# Exploring nanobody mutations against a PadR family regulator

The target is a DNA-binding transcriptional regulator of the PadR family, from Actinomycetes. The site is mostly helical and combines two stretches of the chain, one rich in charged residues and the other largely uncharged.

Target sequence: MTSRGNLSPVVLAVLALLAEGPRHAYGMQQLIKERGVDLVVNVRTRSGLHTALDRLVRDGLVRVHAVERAERRPERTLYAITETGREALLAAVRSGISAPAAEFPLFPAAVSFLHLLTPEDTLVHLRQRIEALRQQLDTTEAVLQASHKAYVPRLHLLEHEHRTAVVTAELAWLHGVCEDLETGELGWEPYC

Starting nanobody: QVQLQESGGGLVQPGGSLRLSCAASGFTFGDYYMSWVRQAPGEGREWVSSISAGNGATYYADSVKGRFTIARDNVKNTLYLLMDSLKSDDTAVYYCARFSIAKAELSWGQGTQVTVSS

Predicted structure:
Amino acid sequence: MTSRGNLSPVVLAVLALLAEGPRHAYGMQQLIKERGVDLVVNVRTRSGLHTALDRLVRDGLVRVHAVERAERRPERTLYAITETGREALLAAVRSGISAPAAEFPLFPAAVSFLHLLTPEDTLVHLRQRIEALRQQLDTTEAVLQASHKAYVPRLHLLEHEHRTAVVTAELAWLHGVCEDLETGELGWEPYC
Amino acid sequence: QVQLQESGGGLVQPGGSLRLSCAASGFTFGDYYMSWVRQAPGEGREWVSSISAGNGATYYADSVKGRFTIARDNVKNTLYLLMDSLKSDDTAVYYCARFSIAKAELSWGQGTQVTVSS
């Protein structure tokens, strides 16, 4: 597979939405929120979305389909995926599910520097993380339960199933570490 | 306010055909995953078919695959179910449903009766 198979998550999401049909940027931002894509893809602003669209147009994966004028709105650009874009999307999905990519999230990095904190301070903050992750887990599980009642095919729920599995595993690890800190099985003298 | 209104049901003989419609309003229809669900007398609701947003993929329960076709018209904000080769087992009230993942919210129409009887 070529380097085209390594699209960023934001770019991948935008391209996948346009594979369903032509769309305006605002409509894509609303769909990212509505479908819970922003739970796994960091799309916070309209400018980030437009940056992805500009890149996709420059690279020939997306084209400007039309500039539309609605009576109640200023002119808006309608984007559409190209045939090259469809090929790149499929390659990126294949590569994304087969090849584990190196990701460098903040939490493991912070954990590697726990020696800068006391064990007691560490325990306080890890307990806060446990509570935050429980809330995230509750949200994801509520979506799965409601989706089952709505007869949504499992295919469309796989990313939520994966999120649940990952958060559950992290919670199990966090509980173990916190227990070891509480009992003193894990302890150290801070450098600072 | 989300509104879904089914129509097109009726009495038909086995082997016949019907086309159900669902008029949608109060939301951007083309952006939503939409489904048909049916309920036979004395039974729970049974999923029939779904269609993804846009011009997206279609999905069918095994009991209707090859006989039913789901479609959407995003200009007219209308969901369709084309039912061919109808059997007595297809007798049910058919509901149009919209699911919002972000809100964990299900919206239903009032249903349309399909009766397959000789």

Residues are numbered sequentially along each chain, not by an antibody scheme. All structures and binding changes described here are computed predictions, not measurements. Each design is made from, and compared with, the best one so far, called the working design.

## Ala102 to Gly

Changing Ala102 to Gly in CDR3 is expected to enhance affinity. The starting nanobody cannot be placed reliably on the target, whereas Gly102 forms a backbone-to-backbone hydrogen bond with target Glu34. Glycine is flexible and has no side chain, which may let the loop settle close to the target. This becomes the working design.

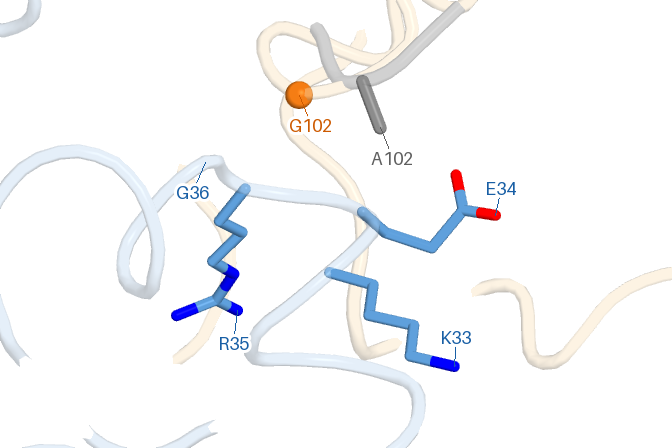
Ala102 to Gly near target Glu34 and Arg35, with the old side chain gray, the new residue orange and target residues blue. In every panel, a dashed line is a polar contact in that particular model; only those that persist from model to model count as bonds in the text.

## Tyr33 to Phe and Phe99 to Tyr

Together, Tyr33 to Phe and Phe99 to Tyr leave predicted binding about the same. In CDR1, position 33 loses its hydrogen bond to the backbone of target Tyr151 but still rests against Val152, Pro153 and His156. In CDR3, Tyr99 keeps the ring's contacts with target Ala146, Ser147, Ala150 and Val152 and adds hydrogen bonding to Ser147. The changes may offset each other, or each may matter little. Neither is kept.

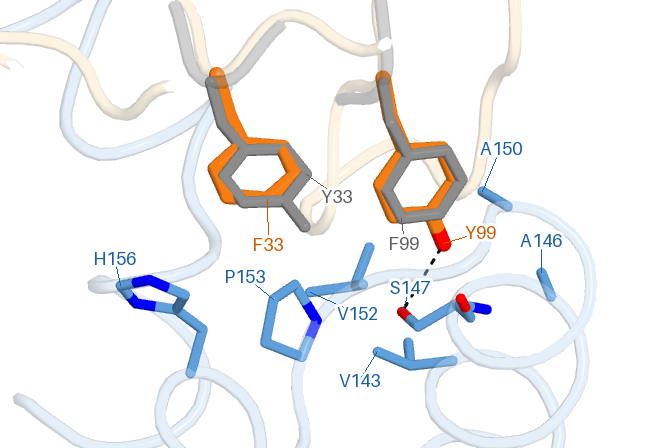
Tyr33 to Phe and Phe99 to Tyr, with target Ser147, Val152 and His156.

## Gly102 to Glu and Lys103 to Arg

With Gly102 to Glu and Lys103 to Arg, computed binding goes down sharply. Gly102 had bonded to the backbone of target Glu34, and Lys103 had formed a salt bridge with its side chain. No dependable pose remains. A new carboxylate might repel Glu34, though the arginine could also contribute. Both are dropped.

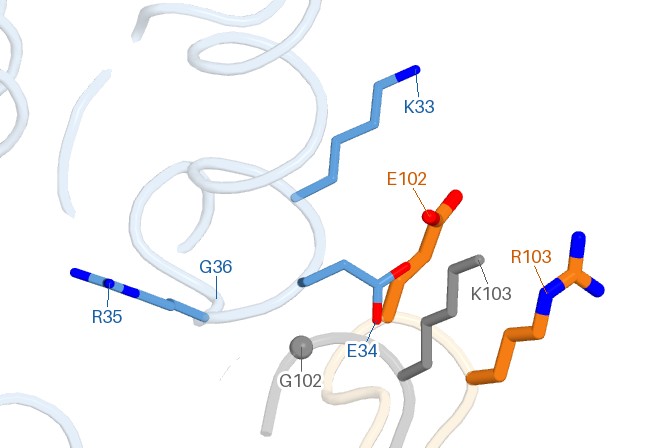
Gly102 to Glu and Lys103 to Arg beside target Lys33 and Glu34.

## Asp31 to Glu and Phe99 to Gln

Combining Asp31 to Glu with Phe99 to Gln gives a far poorer predicted binder, which is set aside. Asp31 in CDR1 had formed a salt bridge with target Arg23, while Phe99 covered the patch around target Ala150. The new placement is too uncertain to read, but a longer acid might fit badly, and polar glutamine may be ill suited to that mostly nonpolar patch.

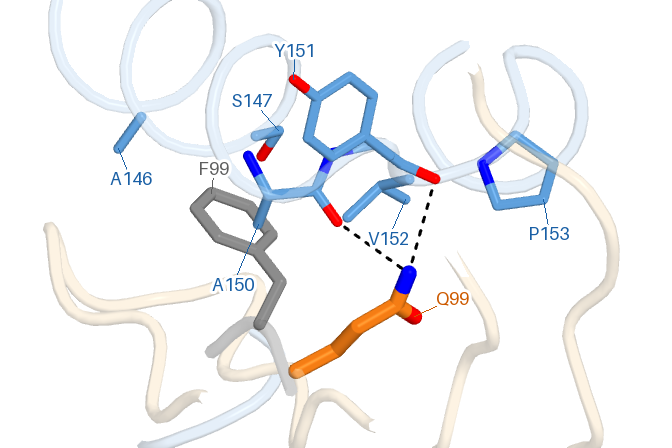
Phe99 to Gln with target Ala146, Ala150 and Val152.

## Gly54 to Thr and Gly102 to Gln

Predicted binding is much weaker after Gly54 to Thr and Gly102 to Gln. Gly54 in CDR2 had grazed target Glu20, and Gly102 had bonded to Glu34. Now the nanobody has no well-defined position. Either new side chain could crowd the interface or restrict its loop, and both glycines stay.

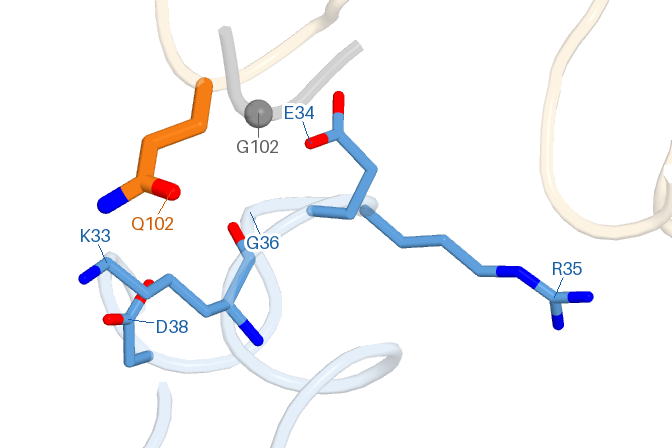
Gly102 to Gln near target Glu34, Gly36 and Asp38.

## Tyr33 to Trp and Asn55 to Phe

Computed binding goes up with Tyr33 to Trp and Asn55 to Phe. Trp33 gives up the bond to target Tyr151 but retains the packing against Val152, Pro153 and His156. In CDR2, Asn55 had no lasting contact, whereas Phe55 lies against target Ala19 and Glu20. Elsewhere, binder Asp31 gains a salt bridge to target Arg35, and binder Tyr32 loses a hydrogen bond to Glu34. The larger aromatic groups plausibly bury more surface, and both are carried forward.

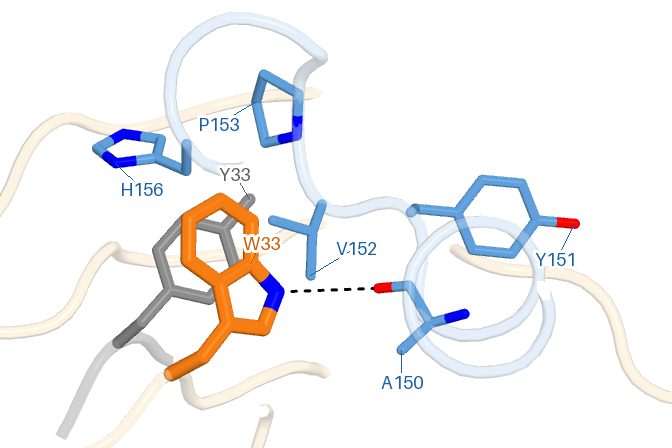
Tyr33 to Trp with target Val152, Pro153 and His156.

## Ile101 to Gln

Mutating Ile101 to Gln in CDR3 is expected to reduce affinity. The backbone bond to target Glu34 survives, and glutamine adds packing against Arg35 and Val143 and a hydrogen bond to His160. However, binder Asp31 loses its hydrogen bond and salt bridge to Arg35. Those losses, or the cost of burying an amide, may outweigh the gains. Ile101 stays.

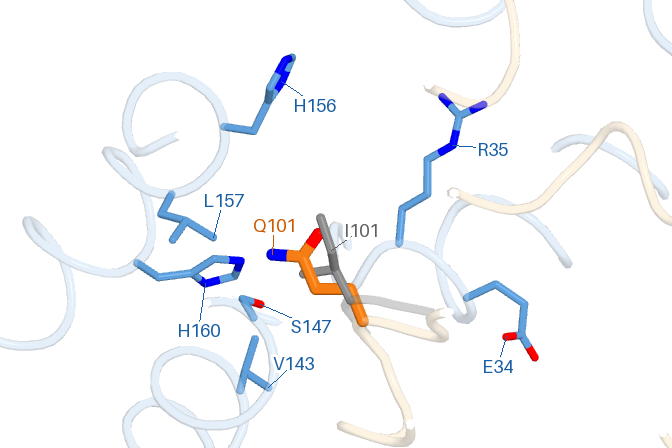
Ile101 to Gln among target Arg35, Val143 and His160.

## Phe55 to Arg and Gly102 to Asp

The design carrying Phe55 to Arg and Gly102 to Asp is a much poorer predicted binder and is discarded. It lacks the ring that lay against target Ala19 and Glu20, and puts an acid where glycine met Glu34. Either change could be costly, but there is no trustworthy pose to inspect.

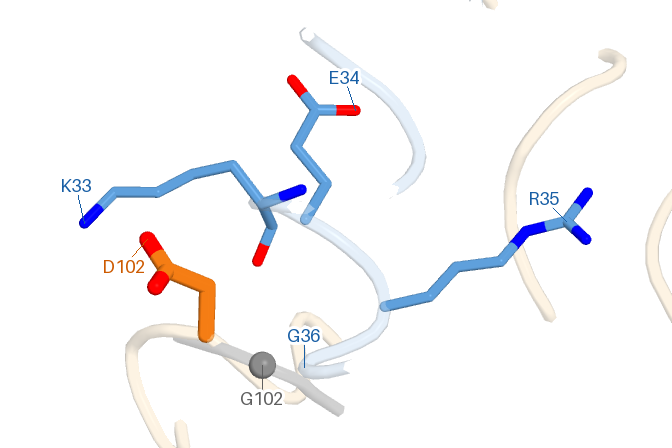
Gly102 to Asp beside target Glu34 and Arg35.

## Phe99 to Met

Phe99 to Met weakens predicted binding. Methionine still reaches target Ala146, Ser147 and Ala150 but misses Val152, and binder Asp31 loses its salt bridge to Arg35. A flexible hydrophobic chain seems to cover this patch less well than a flat ring, so Phe99 remains.

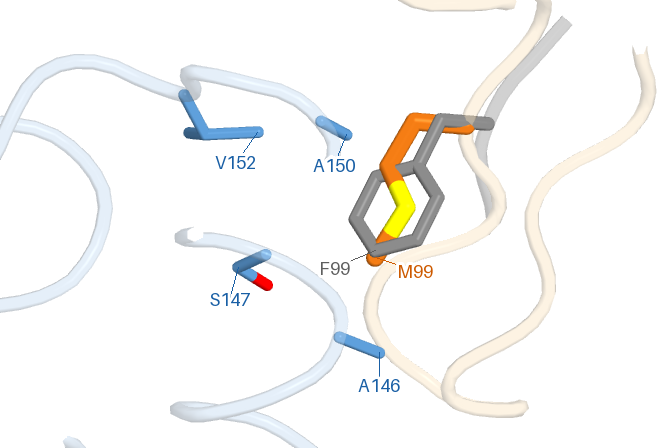
Phe99 to Met with target Ala146, Ser147, Ala150 and Val152.

## Phe29 to Val and Ala57 to Asn

Predicted binding is much stronger with Phe29 to Val and Ala57 to Asn. Position 29 in CDR1 makes no persistent target contact before or after. Asn57 in CDR2 just brushes target His156, where alanine had no stable contact, and binder Asp31 loses its salt bridge to Arg35. These contacts do not explain the gain. Both mutations enter the working design.

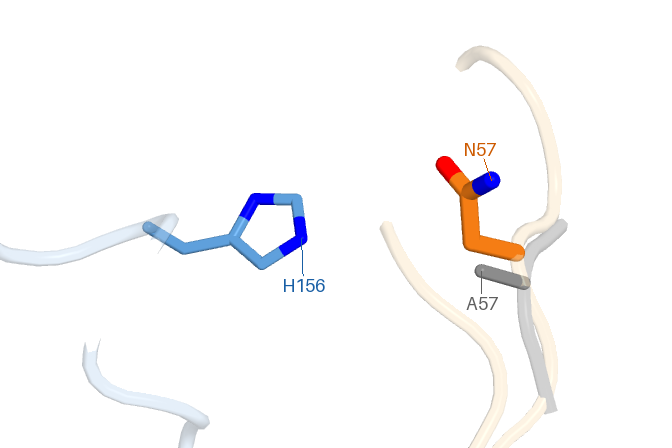
Ala57 to Asn near target His156.

## Phe55 to Asn and Phe99 to Leu

Pairing Phe55 to Asn with Phe99 to Leu lowers computed binding. Asn55 lets go of target Ala19 and Glu20, and Leu99, like methionine, falls short of Val152. Binder Tyr59 also loses its hydrogen bond to target His156. New contacts elsewhere, including a bond from Trp33 to the backbone of target Ala150, apparently do not compensate. Both phenylalanines are retained.

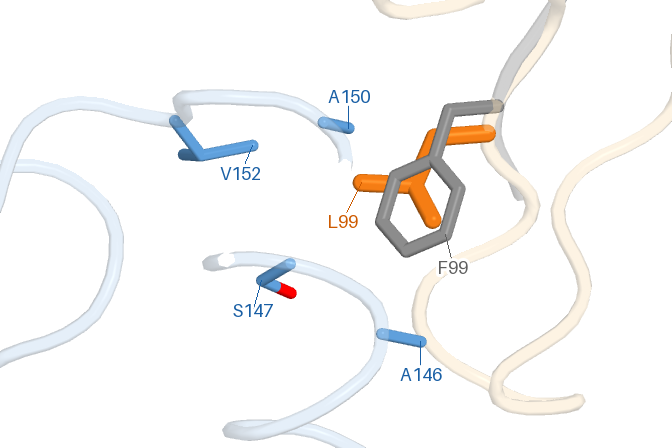
Phe99 to Leu with target Ala146, Ala150 and Val152.

## Ser100 to Glu

Ser100 to Glu, in CDR3, makes a poorer predicted binder. Serine had hydrogen bonded to both the backbone and the side chain of target Glu34. Glutamate instead brings a like charge close to it, and binder Lys103 loses its salt bridge there. Repulsion is a likely cause, and Ser100 stays.

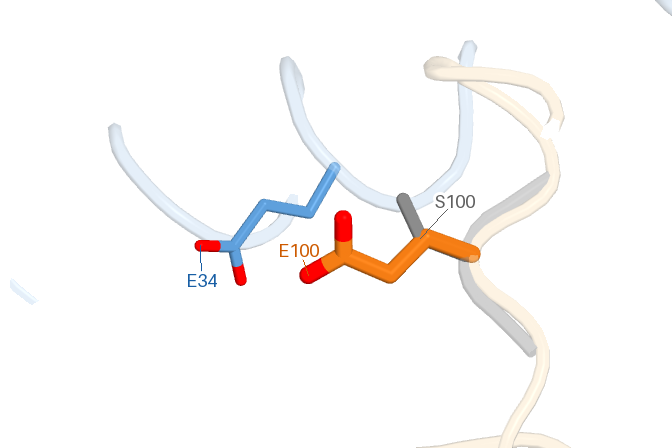
Ser100 to Glu beside target Glu34.

## Leu106 to Ile

Computed binding is essentially unchanged by Leu106 to Ile. This CDR3 position moves from glancing contact to packing against target Ala150, which seems to add little. The working design keeps leucine.

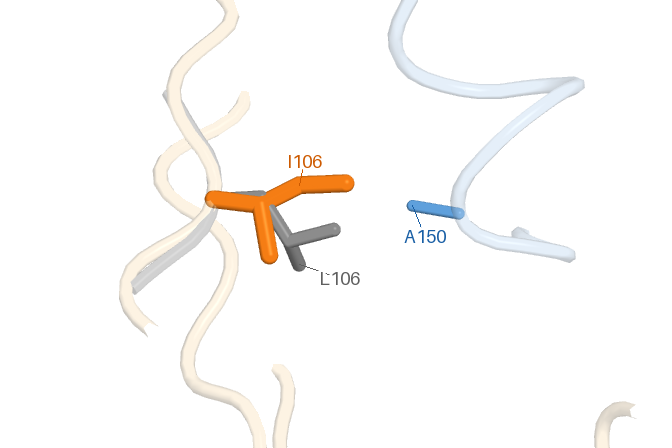
Leu106 to Ile near target Ala150.

## Gly54 to Phe and Phe99 to Tyr

Gly54 to Phe with Phe99 to Tyr is expected to reduce affinity greatly. Tyr99 again adds hydrogen bonding to target Ser147. Phe54 now presses against target Glu20, but binder Phe55 loses its hold on Ala19 and Glu20, and Tyr59 its bond to His156. Since Tyr99 was tolerated in an earlier pair, disruption of CDR2 by Phe54 is the likelier cause, though it is not tested alone. Neither is adopted.

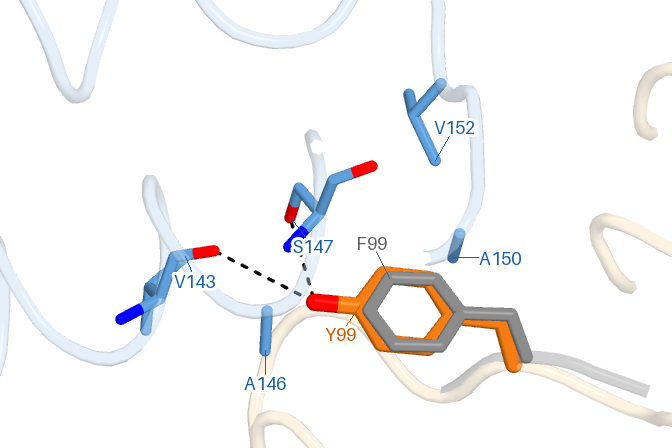
Phe99 to Tyr with target Ser147, Ala150 and Val152.

## Tyr59 to Leu

Tyr59 to Leu yields a comparable predicted binder. Leucine preserves this CDR2 position's packing against target Pro153 but cannot hydrogen bond to His156, suggesting that the bond is dispensable. With no clear gain, Tyr59 remains.

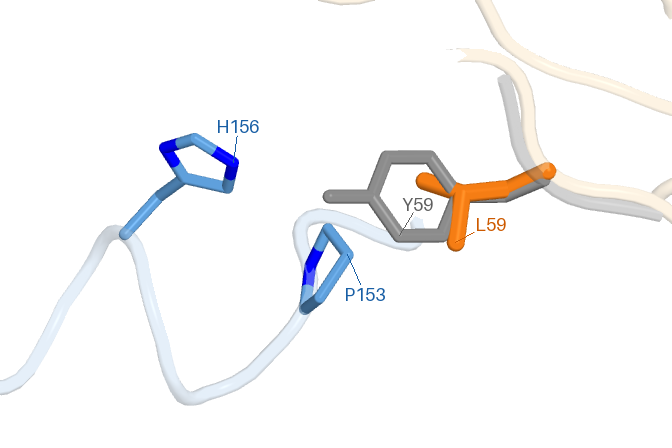
Tyr59 to Leu beside target Pro153 and His156.

## Ser52 to Arg and Gly102 to Ala

After Ser52 to Arg and Gly102 to Ala, computed binding falls steeply. Arg52 in CDR2 leans on target His156, which serine only skimmed. Ala102 keeps the backbone bond to target Glu34 and adds packing, but binder Ser100 loses its bond to that backbone and Lys103 its packing there. Even a methyl group may unsettle the loop, although Arg52 could share the blame. Both are rejected.

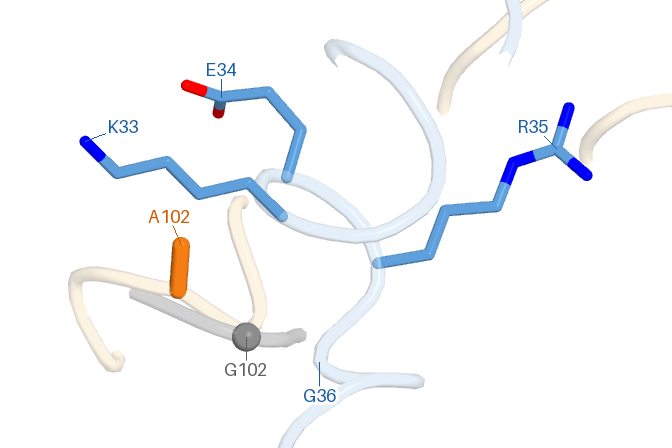
Gly102 to Ala near target Lys33, Glu34 and Arg35.

## The resulting design

The best design overall carries Phe29 to Val, Tyr33 to Trp, Asn55 to Phe, Ala57 to Asn and Ala102 to Gly. Its predicted binding is far stronger than that of the start, and its interface is modelled with confidence.

Final sequence: QVQLQESGGGLVQPGGSLRLSCAASGFTVGDYWMSWVRQAPGEGREWVSSISAGFGNTYYADSVKGRFTIARDNVKNTLYLLMDSLKSDDTAVYYCARFSIGKAELSWGQGTQVTVSS

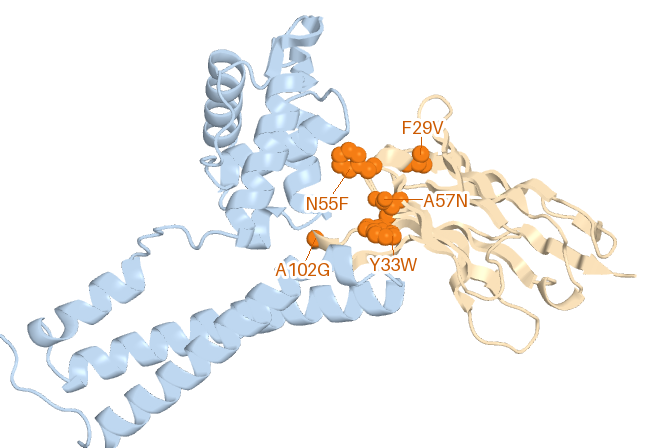
The final complex, with the target pale blue, the binder pale orange and side chains that differ from the start as orange spheres.

## What this target wants from a binder

On the charged side, the predictions favor a CDR3 fitted closely around target Glu34: a small hydroxyl at binder position 100, backbone hydrogen bonds from Ile101 and Gly102, and a positive lysine at 103. Binder Asp31 supplies an acid for target Arg23.

For packing, they favor aromatic rings: Phe99 across target Ala146, Ser147, Ala150 and Val152, Trp33 against Pro153 and its neighbors, and Phe55 against Ala19 and Glu20. Trp33 and Phe55 are supported as a pair, as are Val29 and Asn57, whose benefit is unexplained. Binder positions 59 and 106 tolerate the hydrophobic replacements tried.

The predictions disfavor acids near target Glu34, nonaromatic residues at binder position 99 and glutamine at 101. Glycines 54 and 102 are best preserved, since every design replacing either has much weaker predicted binding, although each also carries a second mutation.